A tryptophan flanked by leucines and a valine marks the largely helical binding site on this target, a MarR family transcriptional regulator from Actinomycetes. The binder is an 82-residue miniprotein with three helices.

Target sequence: MTLTFGPQLVGQTEKTLQALLRQALDGTGLDERLWVTLRLANQPDDSTLRARVADLAQFGDADRLVTTLEQRELVANDAPTAAGQALLDSVLARSAELSGPIWTDIPNADAAAQALTELLTRARAALARTARARPAETSD

Starting binder: SAEAERYARILRFRRRMAQEFPPEAQEELEDLFEEIEELIEELKSGNISEEEREELIELIEVLNQIMYSAIVFGWFFGPPAQ

In silico complex, binder last:
């Protein structure tokens, strides 16, 4: 049975994929924010890890997240330790196991991508119009 | 403006992070990068009212959250960059 293309299908798809991400982290001791922080540590950069977490991920608790990974000996000197790298590798392996089968051989994938791209274009245009159409606010 | 410079820095980091993705996945993000960049340039222009500035900031923040989600999905569900 095929669900109708529409907002319920799109929402269910996104939420189901989010649940798979959380399930891959189950048992690792990482929630999504800690995993993202550890993943950012695996990317060399001139800026500090705390700055990258605050700026790139826009997490308001960047110091707490980095400190947690340091205390767990998963990060040192703004980079993953051997244990941190092993944990990243295990999450990657688990994500590949969960994700590979669901994306393989989807029929009409190019047409679906075109339809979703058009939807995104229209939705982002509406978002921009709605944000800018607010009544003028009197300032000082 | 300090906010425009902060957003430009965030956009540069995210463009660099997206280079981890395969080319087709990078292309999927391209329209969003361009949209955010246009809004940042408008914010930098300085010829906007305080209300217009607040509207741009709110929109940029929403688009930044969308970009964060897209990058995280790419990391988790996509193959690593070659």
């Amino acid at each position: 049975m095929t669900l109708t293309f529409g907002p319920q299908l799109v929402g269910q798809t996104e939420k189901t994929l989010q649940a798979l991400l959380r399930q891959a982290l189950d048992g690792t001791g990482l929630d999504e924010r800690l995993w993202v922080t550890l993943r950012l540590a695996n990317q060399p950069d001139d800026s500090t890890l705390r700055a990258r977490v605050a700026d790139l991920a826009q997490f308001g608790d960047a110091d707490r997240l980095v400190t947690t990974l340091e205390q767990r000996e998963l990060v040192a000197n703004d980079a993953p330790t051997a244990a941190g790298q092993a944990l990243l590798d295990s999450v990657l392996a688990r994500s590949a196991e969960l994700s590979g089968p669901i994306w393989t051989d989807i029929p009409n994938a190019d047409a679906a991508a075109q339809a979703l791209t058009e939807l995104l274009t229209r939705a982002r245009a509406a978002l921009a119009r709605t944000a800018r159409a607010r009544p003028a606010e009197t300032s000082d | 403006s300090a906010e425009a410079e902060r957003y430009a820095r965030i956009l540069r980091f995210r463009r660099r992070m997206a280079q981890e993705f395969p080319p087709e996945a990078q292309e999927e993000l391209e329209d969003l990068f361009e949209e955010i960049e246009e809004l940042i340039e408008e914010l930098k222009s300085g010829n906007i009212s305080e209300e217009e500035r607040e509207e741009l900031i709110e929109l940029i923040e929403v688009l930044n959250q969308i970009m964060y989600s897209a990058i995280v999905f790419g990391w988790f569900f996509g193959p690593p960059a070659q």

All structures and outcomes here are computed, and none has been tested experimentally. Each mutant is made from, and compared with, the best binder so far, called the template.

## Mutant 1

Q: In helix 1, Phe13 rests on target Leu56, while Glu20 forms a salt bridge with target Arg39 and a hydrogen bond with target Gln43. What does F13K/E20D do?

A: It is predicted to impair binding severely, and no reliable bound structure emerges. Placing a charge against leucine may be costly, but the two mutations are not separated here.

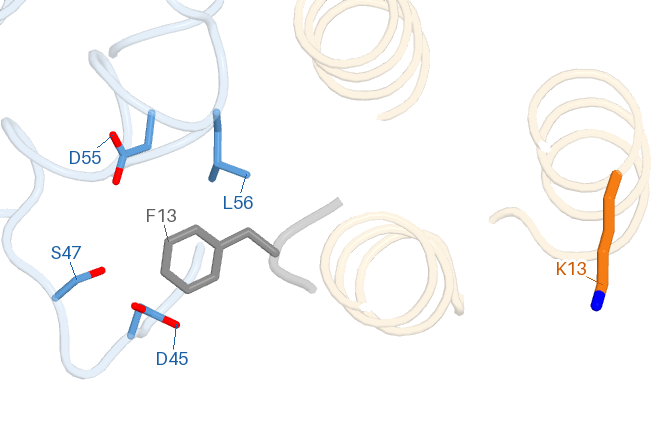
F13K laid onto the template's pose, with the old side chain gray, the new one orange, and target Asp45, Ser47, Asp55 and Leu56 blue. These views use one predicted model apiece and draw its polar contacts as dashes; the discussion ignores those that don't recur across predictions.

## Mutant 2

Q: In helix 2, Leu32 lies against target Arg124, and Glu42 pairs with target Arg132. How does L32D/E42M fare?

A: Predicted affinity is about the same, so the template stays. Asp32 forms a salt bridge with target Arg124, while Met42 only grazes target Arg132. One ion pair gained may offset one lost.

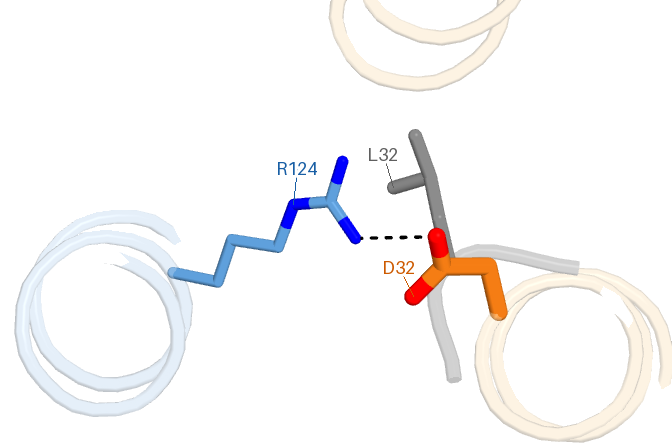
L32D beside target Arg124.

## Mutant 3

Q: Arg6 in helix 1 brushes target Asp55 and Gln58, and Asp31 in helix 2 just reaches target Arg124. What follows from R6L/D31W?

A: The mutant underperforms badly in silico and cannot be placed on the target with confidence. The faint original contacts do not explain so large an effect.

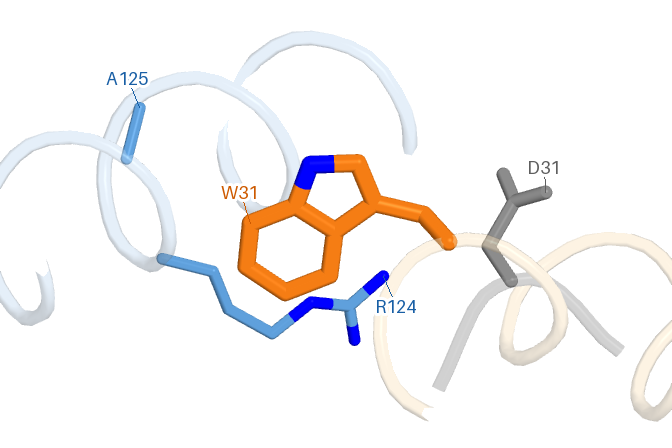
D31W laid onto the template's pose, near target Arg124 and Ala125.

## Mutant 4

Q: Phe76 in helix 3 nestles among target Leu20, Leu21, Ala24, Trp35 and Ser95. What happens with F76V?

A: The modelled interface deteriorates. Val76 keeps a backbone hydrogen bond to target Ser95 but packs only against target Leu21. Valine is probably too small to fill this mostly nonpolar pocket.

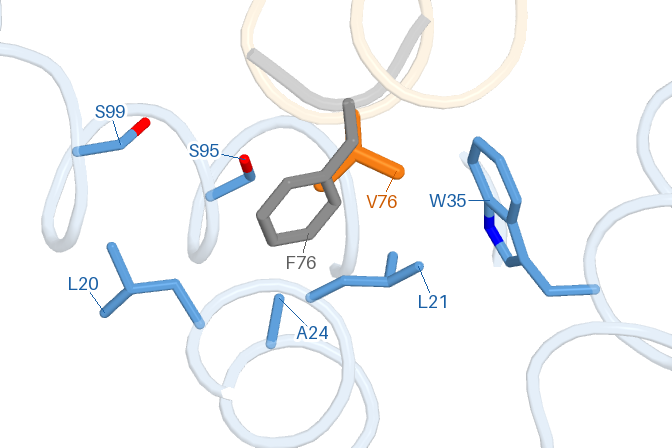
F76V among target Leu20, Leu21, Ala24, Trp35 and Ser95.

## Mutant 5

Q: Glu20 engages target Arg39 and Gln43, and Trp75 in helix 3 covers target Trp35, Val36, Arg39 and Leu40. What is the effect of E20D/W75Q?

A: This is expected to be a much weaker binder, with no dependable pose. Losing the broad indole surface is a plausible cause, though W75Q is not tested alone.

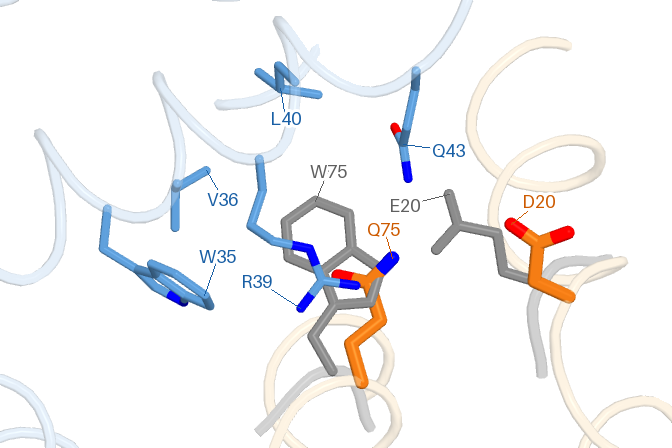
W75Q and E20D with target Trp35, Val36, Arg39, Leu40 and Gln43.

## Mutant 6

Q: Phe13 sets its ring against target Leu56. How does F13V compare?

A: Predicted affinity is higher, and F13V enters the template. Val13 still contacts target Leu56, suggesting that a compact nonpolar group suffices here and may fit more easily than a ring.

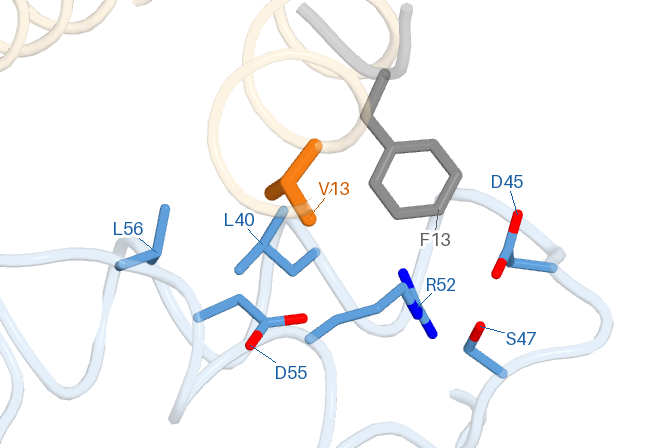
F13V near target Leu40, Arg52, Asp55 and Leu56.

## Mutant 7

Q: Trp75 now leans on target Arg39, and Phe76 occupies its pocket by target Leu21, Trp35 and Ser95. What comes of W75E/F76Q?

A: The pair is predicted to impair binding greatly, leaving no trustworthy pose. Glutamate could in principle pair with target Arg39, but two polar side chains probably cannot replace the packing of two aromatic ones.

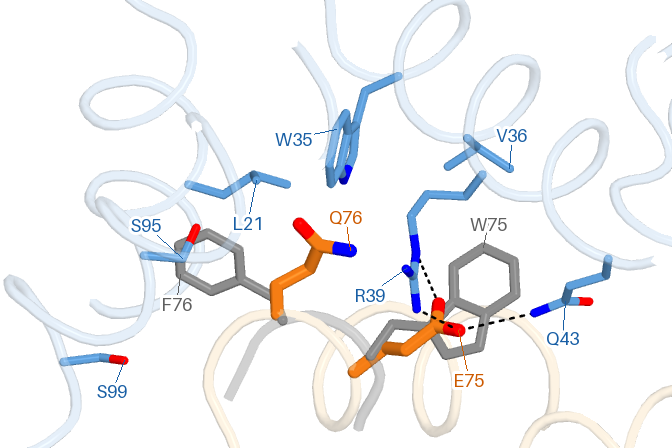
W75E and F76Q with target Leu21, Trp35, Val36, Arg39 and Ser95.

## Mutant 8

Q: Arg12 in helix 1 has no lasting target contact, while Glu20 bonds to target Arg39 and Gln43. Where does R12K/E20D lead?

A: The modelled interface improves, and both mutations are carried forward. Lys12 stays free, while Asp20 keeps both bonds and also packs against target Gln43. Binder Met17 gains a backbone hydrogen bond to that glutamine, and binder Val72 meets target Val36.

The shorter acid may let the binder sit closer, though R12K could contribute. E20D is thus tolerable here, which casts suspicion on its partners in mutants 1 and 5.

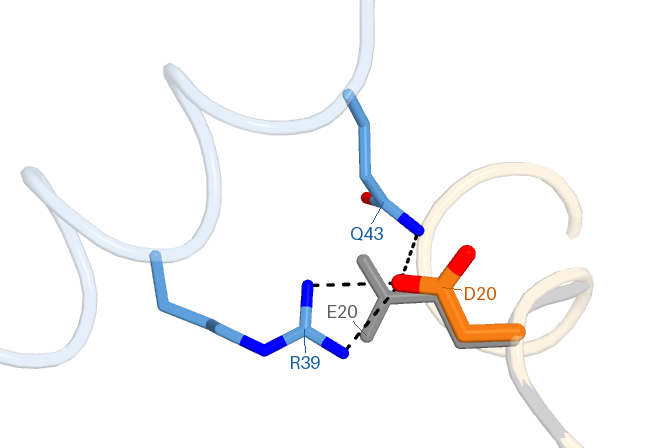
E20D with target Arg39 and Gln43.

## Mutant 9

Q: Phe73 in helix 3 lies across target Glu14, Leu17 and Gln18. What does F73R bring?

A: Predicted affinity is far lower. Arg73 makes a salt bridge with target Glu14 but gives up the packing on target Leu17 and Gln18. The ion pair apparently cannot repay the loss of the ring.

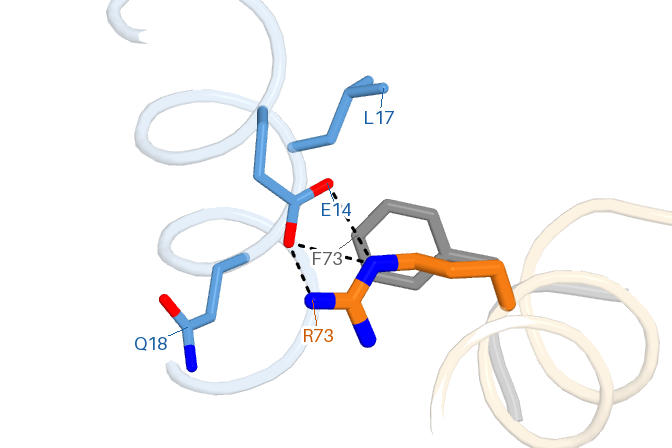
F73R with target Glu14, Leu17 and Gln18.

## Mutant 10

Q: F73H puts a different ring where Phe73 meets those same three target residues. How does it perform?

A: It underperforms by a wide margin in silico. His73 touches only target Glu14. As with arginine, contact with target Leu17 is gone, so this patch seems to need a large nonpolar face.

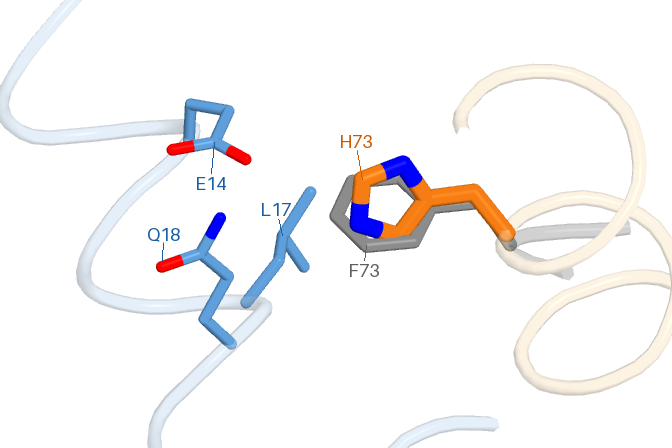
F73H against target Glu14, Leu17 and Gln18.

## Mutant 11

Q: Arg16 in helix 1 packs against target Gln43 and hydrogen-bonds to it and to the backbone of target Pro44. Glu52 in helix 3 has no steady partner on the target. What about R16N/E52G?

A: The mutant is expected to be a weaker binder. Asn16 scarcely reaches target Gln43 and Asp45, and Gly52 makes no lasting contact. Asparagine may be too short for this target loop, and glycine may loosen the binder's helix.

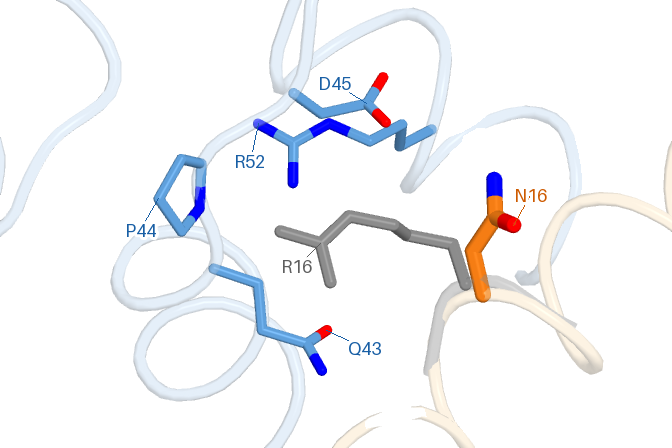
R16N near target Gln43, Pro44, Asp45 and Arg52.

## Mutant 12

Q: With Arg16 still holding that loop in the template and Glu52 unengaged, what does R16E/E52F do?

A: The modelled interface deteriorates sharply. Glu16 keeps the backbone hydrogen bond to target Gln43 but sits close to target Asp45, while Phe52 rests on target Arg132. Repulsion between the acids is a likely contributor.

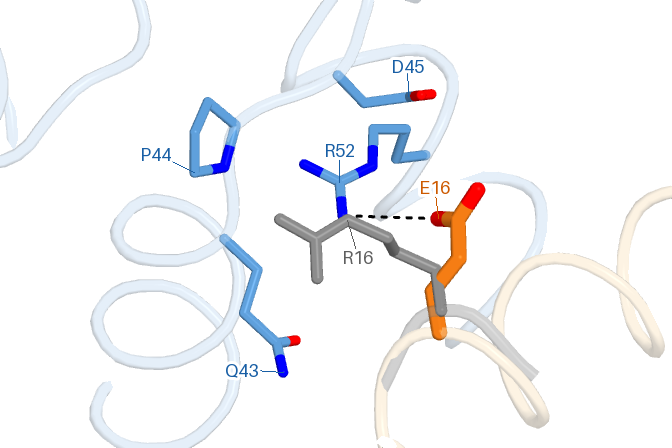
R16E near target Gln43, Pro44, Asp45 and Arg52.

## Mutant 13

Q: Arg6 now skims target Ala57, and Glu51 in helix 3 forms a salt bridge with target Arg134. How does R6Y/E51Y turn out?

A: Predicted affinity is much lower. Tyr6 only brushes target Ala54 and Gln58, and Tyr51 finds no stable partner. Binder Glu55 also loses its bridge to target Arg134, so lost charge pairing may matter, although both mutants that replace Arg6 fare poorly.

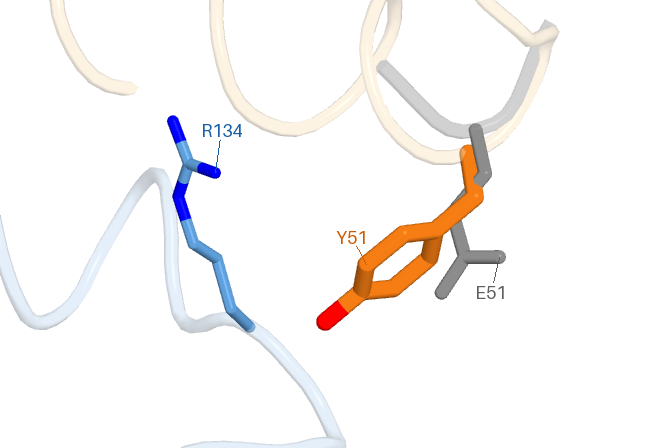
E51Y beside target Arg134.

## Mutant 14

Q: Glu42 pairs with target Arg132, while Glu52 has no regular contact. What results from E42W/E52I?

A: It is predicted to impair binding heavily. Neither new side chain holds the target, the binder shifts, and its Glu51 parts from target Arg134. Mutant 2 also loses the Glu42 bridge at no net cost, so added bulk or the removal of two acids may matter more.

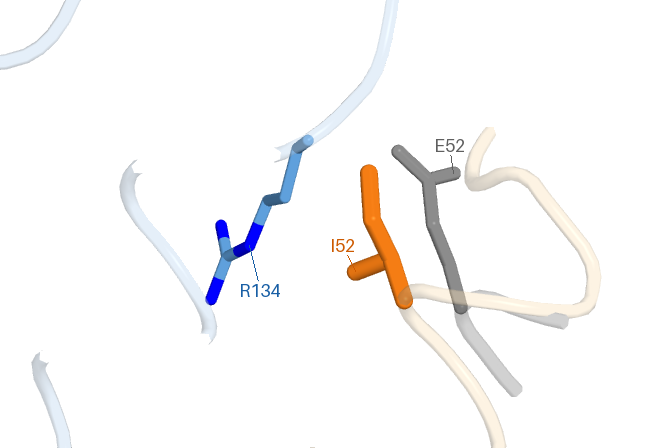
E52I near target Arg134.

## Mutant 15

Q: In helix 1, Arg14 hydrogen-bonds to the backbone of target Leu56, and Gln19 has no persistent contact. What is the effect of R14Q/Q19E?

A: It outperforms the template in silico and replaces it. Gln14 only grazes target Leu56, and Glu19 stays free. Binder Val13 and Trp75 regain packing on target Leu56 and Trp35 respectively, while binder Tyr68 loses its hydrogen bond to target Glu32. The extra packing may outweigh the lost bonds, but neither mutation can be credited alone.

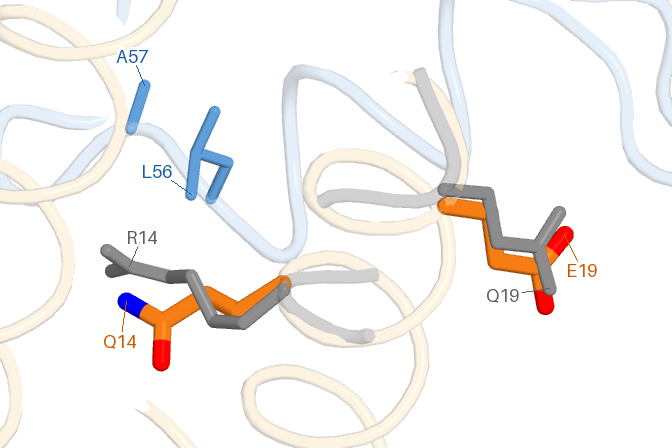
R14Q and Q19E with target Leu56 and Ala57.

## Mutant 16

Q: Glu42 bridges to target Arg132, and Phe73 covers target Leu17 and Gln18. How does E42K/F73M fare?

A: It is expected to be a far weaker binder, and its placement is uncertain. Lysine may repel target Arg132, and flexible methionine may be a poor substitute for a flat ring.

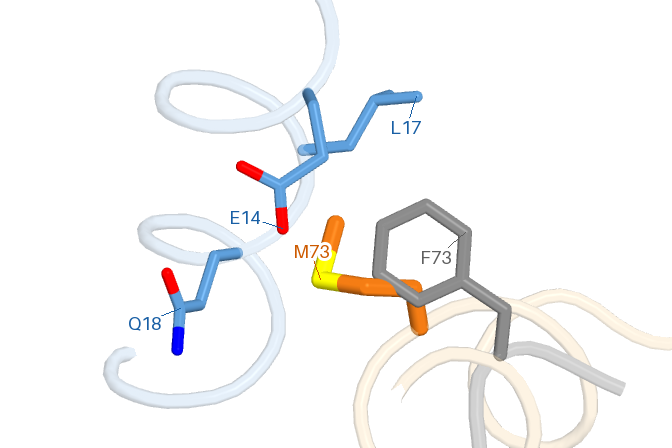
F73M with target Glu14, Leu17 and Gln18.

## The resulting design

The best design is mutant 15, which carries R12K/F13V/R14Q/Q19E/E20D. Its predicted affinity is far higher than that of the starting binder, and its interface is modelled with confidence.

Final binder: SAEAERYARILKVQRRMAEDFPPEAQEELEDLFEEIEELIEELKSGNISEEEREELIELIEVLNQIMYSAIVFGWFFGPPAQ

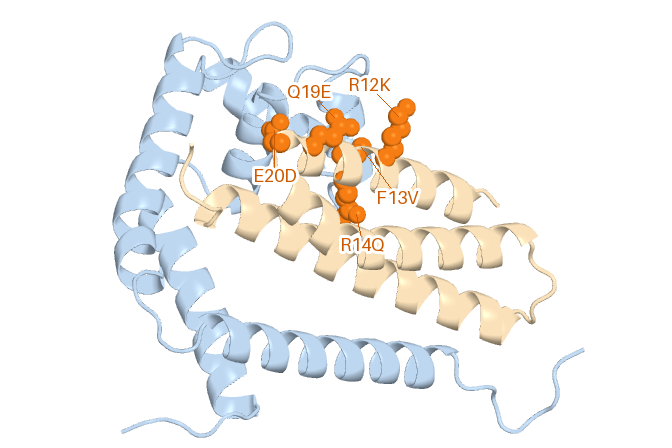
The final complex, with the target pale blue, the binder pale orange and side chains that differ from the start as orange spheres.

## What this target wants

The predictions favor large aromatic side chains on binder helix 3: Phe73 on target Leu17 and Gln18, Trp75 on target Trp35, Arg39 and Leu40, and Phe76 in the pocket of target Leu21, Ala24, Trp35, Val91 and Ser95. Binder Leu59, Tyr68, Val72 and Phe77 add packing, though none is varied here.

On helix 1, they favor a compact nonpolar Val13 against target Leu56 and a long, positive Arg16 at the target loop from Gln43 to Asp45. The acid at binder position 20, aspartate in the best design, pairs with target Arg39. On helix 2, Glu35 and Glu42 complement target Arg124 and Arg132.

The predictions argue against shrinking the helix 3 aromatics or making them polar, even to gain a salt bridge. Less certainly, since the evidence comes from paired mutations, they disfavor a charge at binder position 13, like charges facing target Asp45 or Arg132, replacing binder Arg6, and trading the binder's peripheral acids for bulky hydrophobic residues.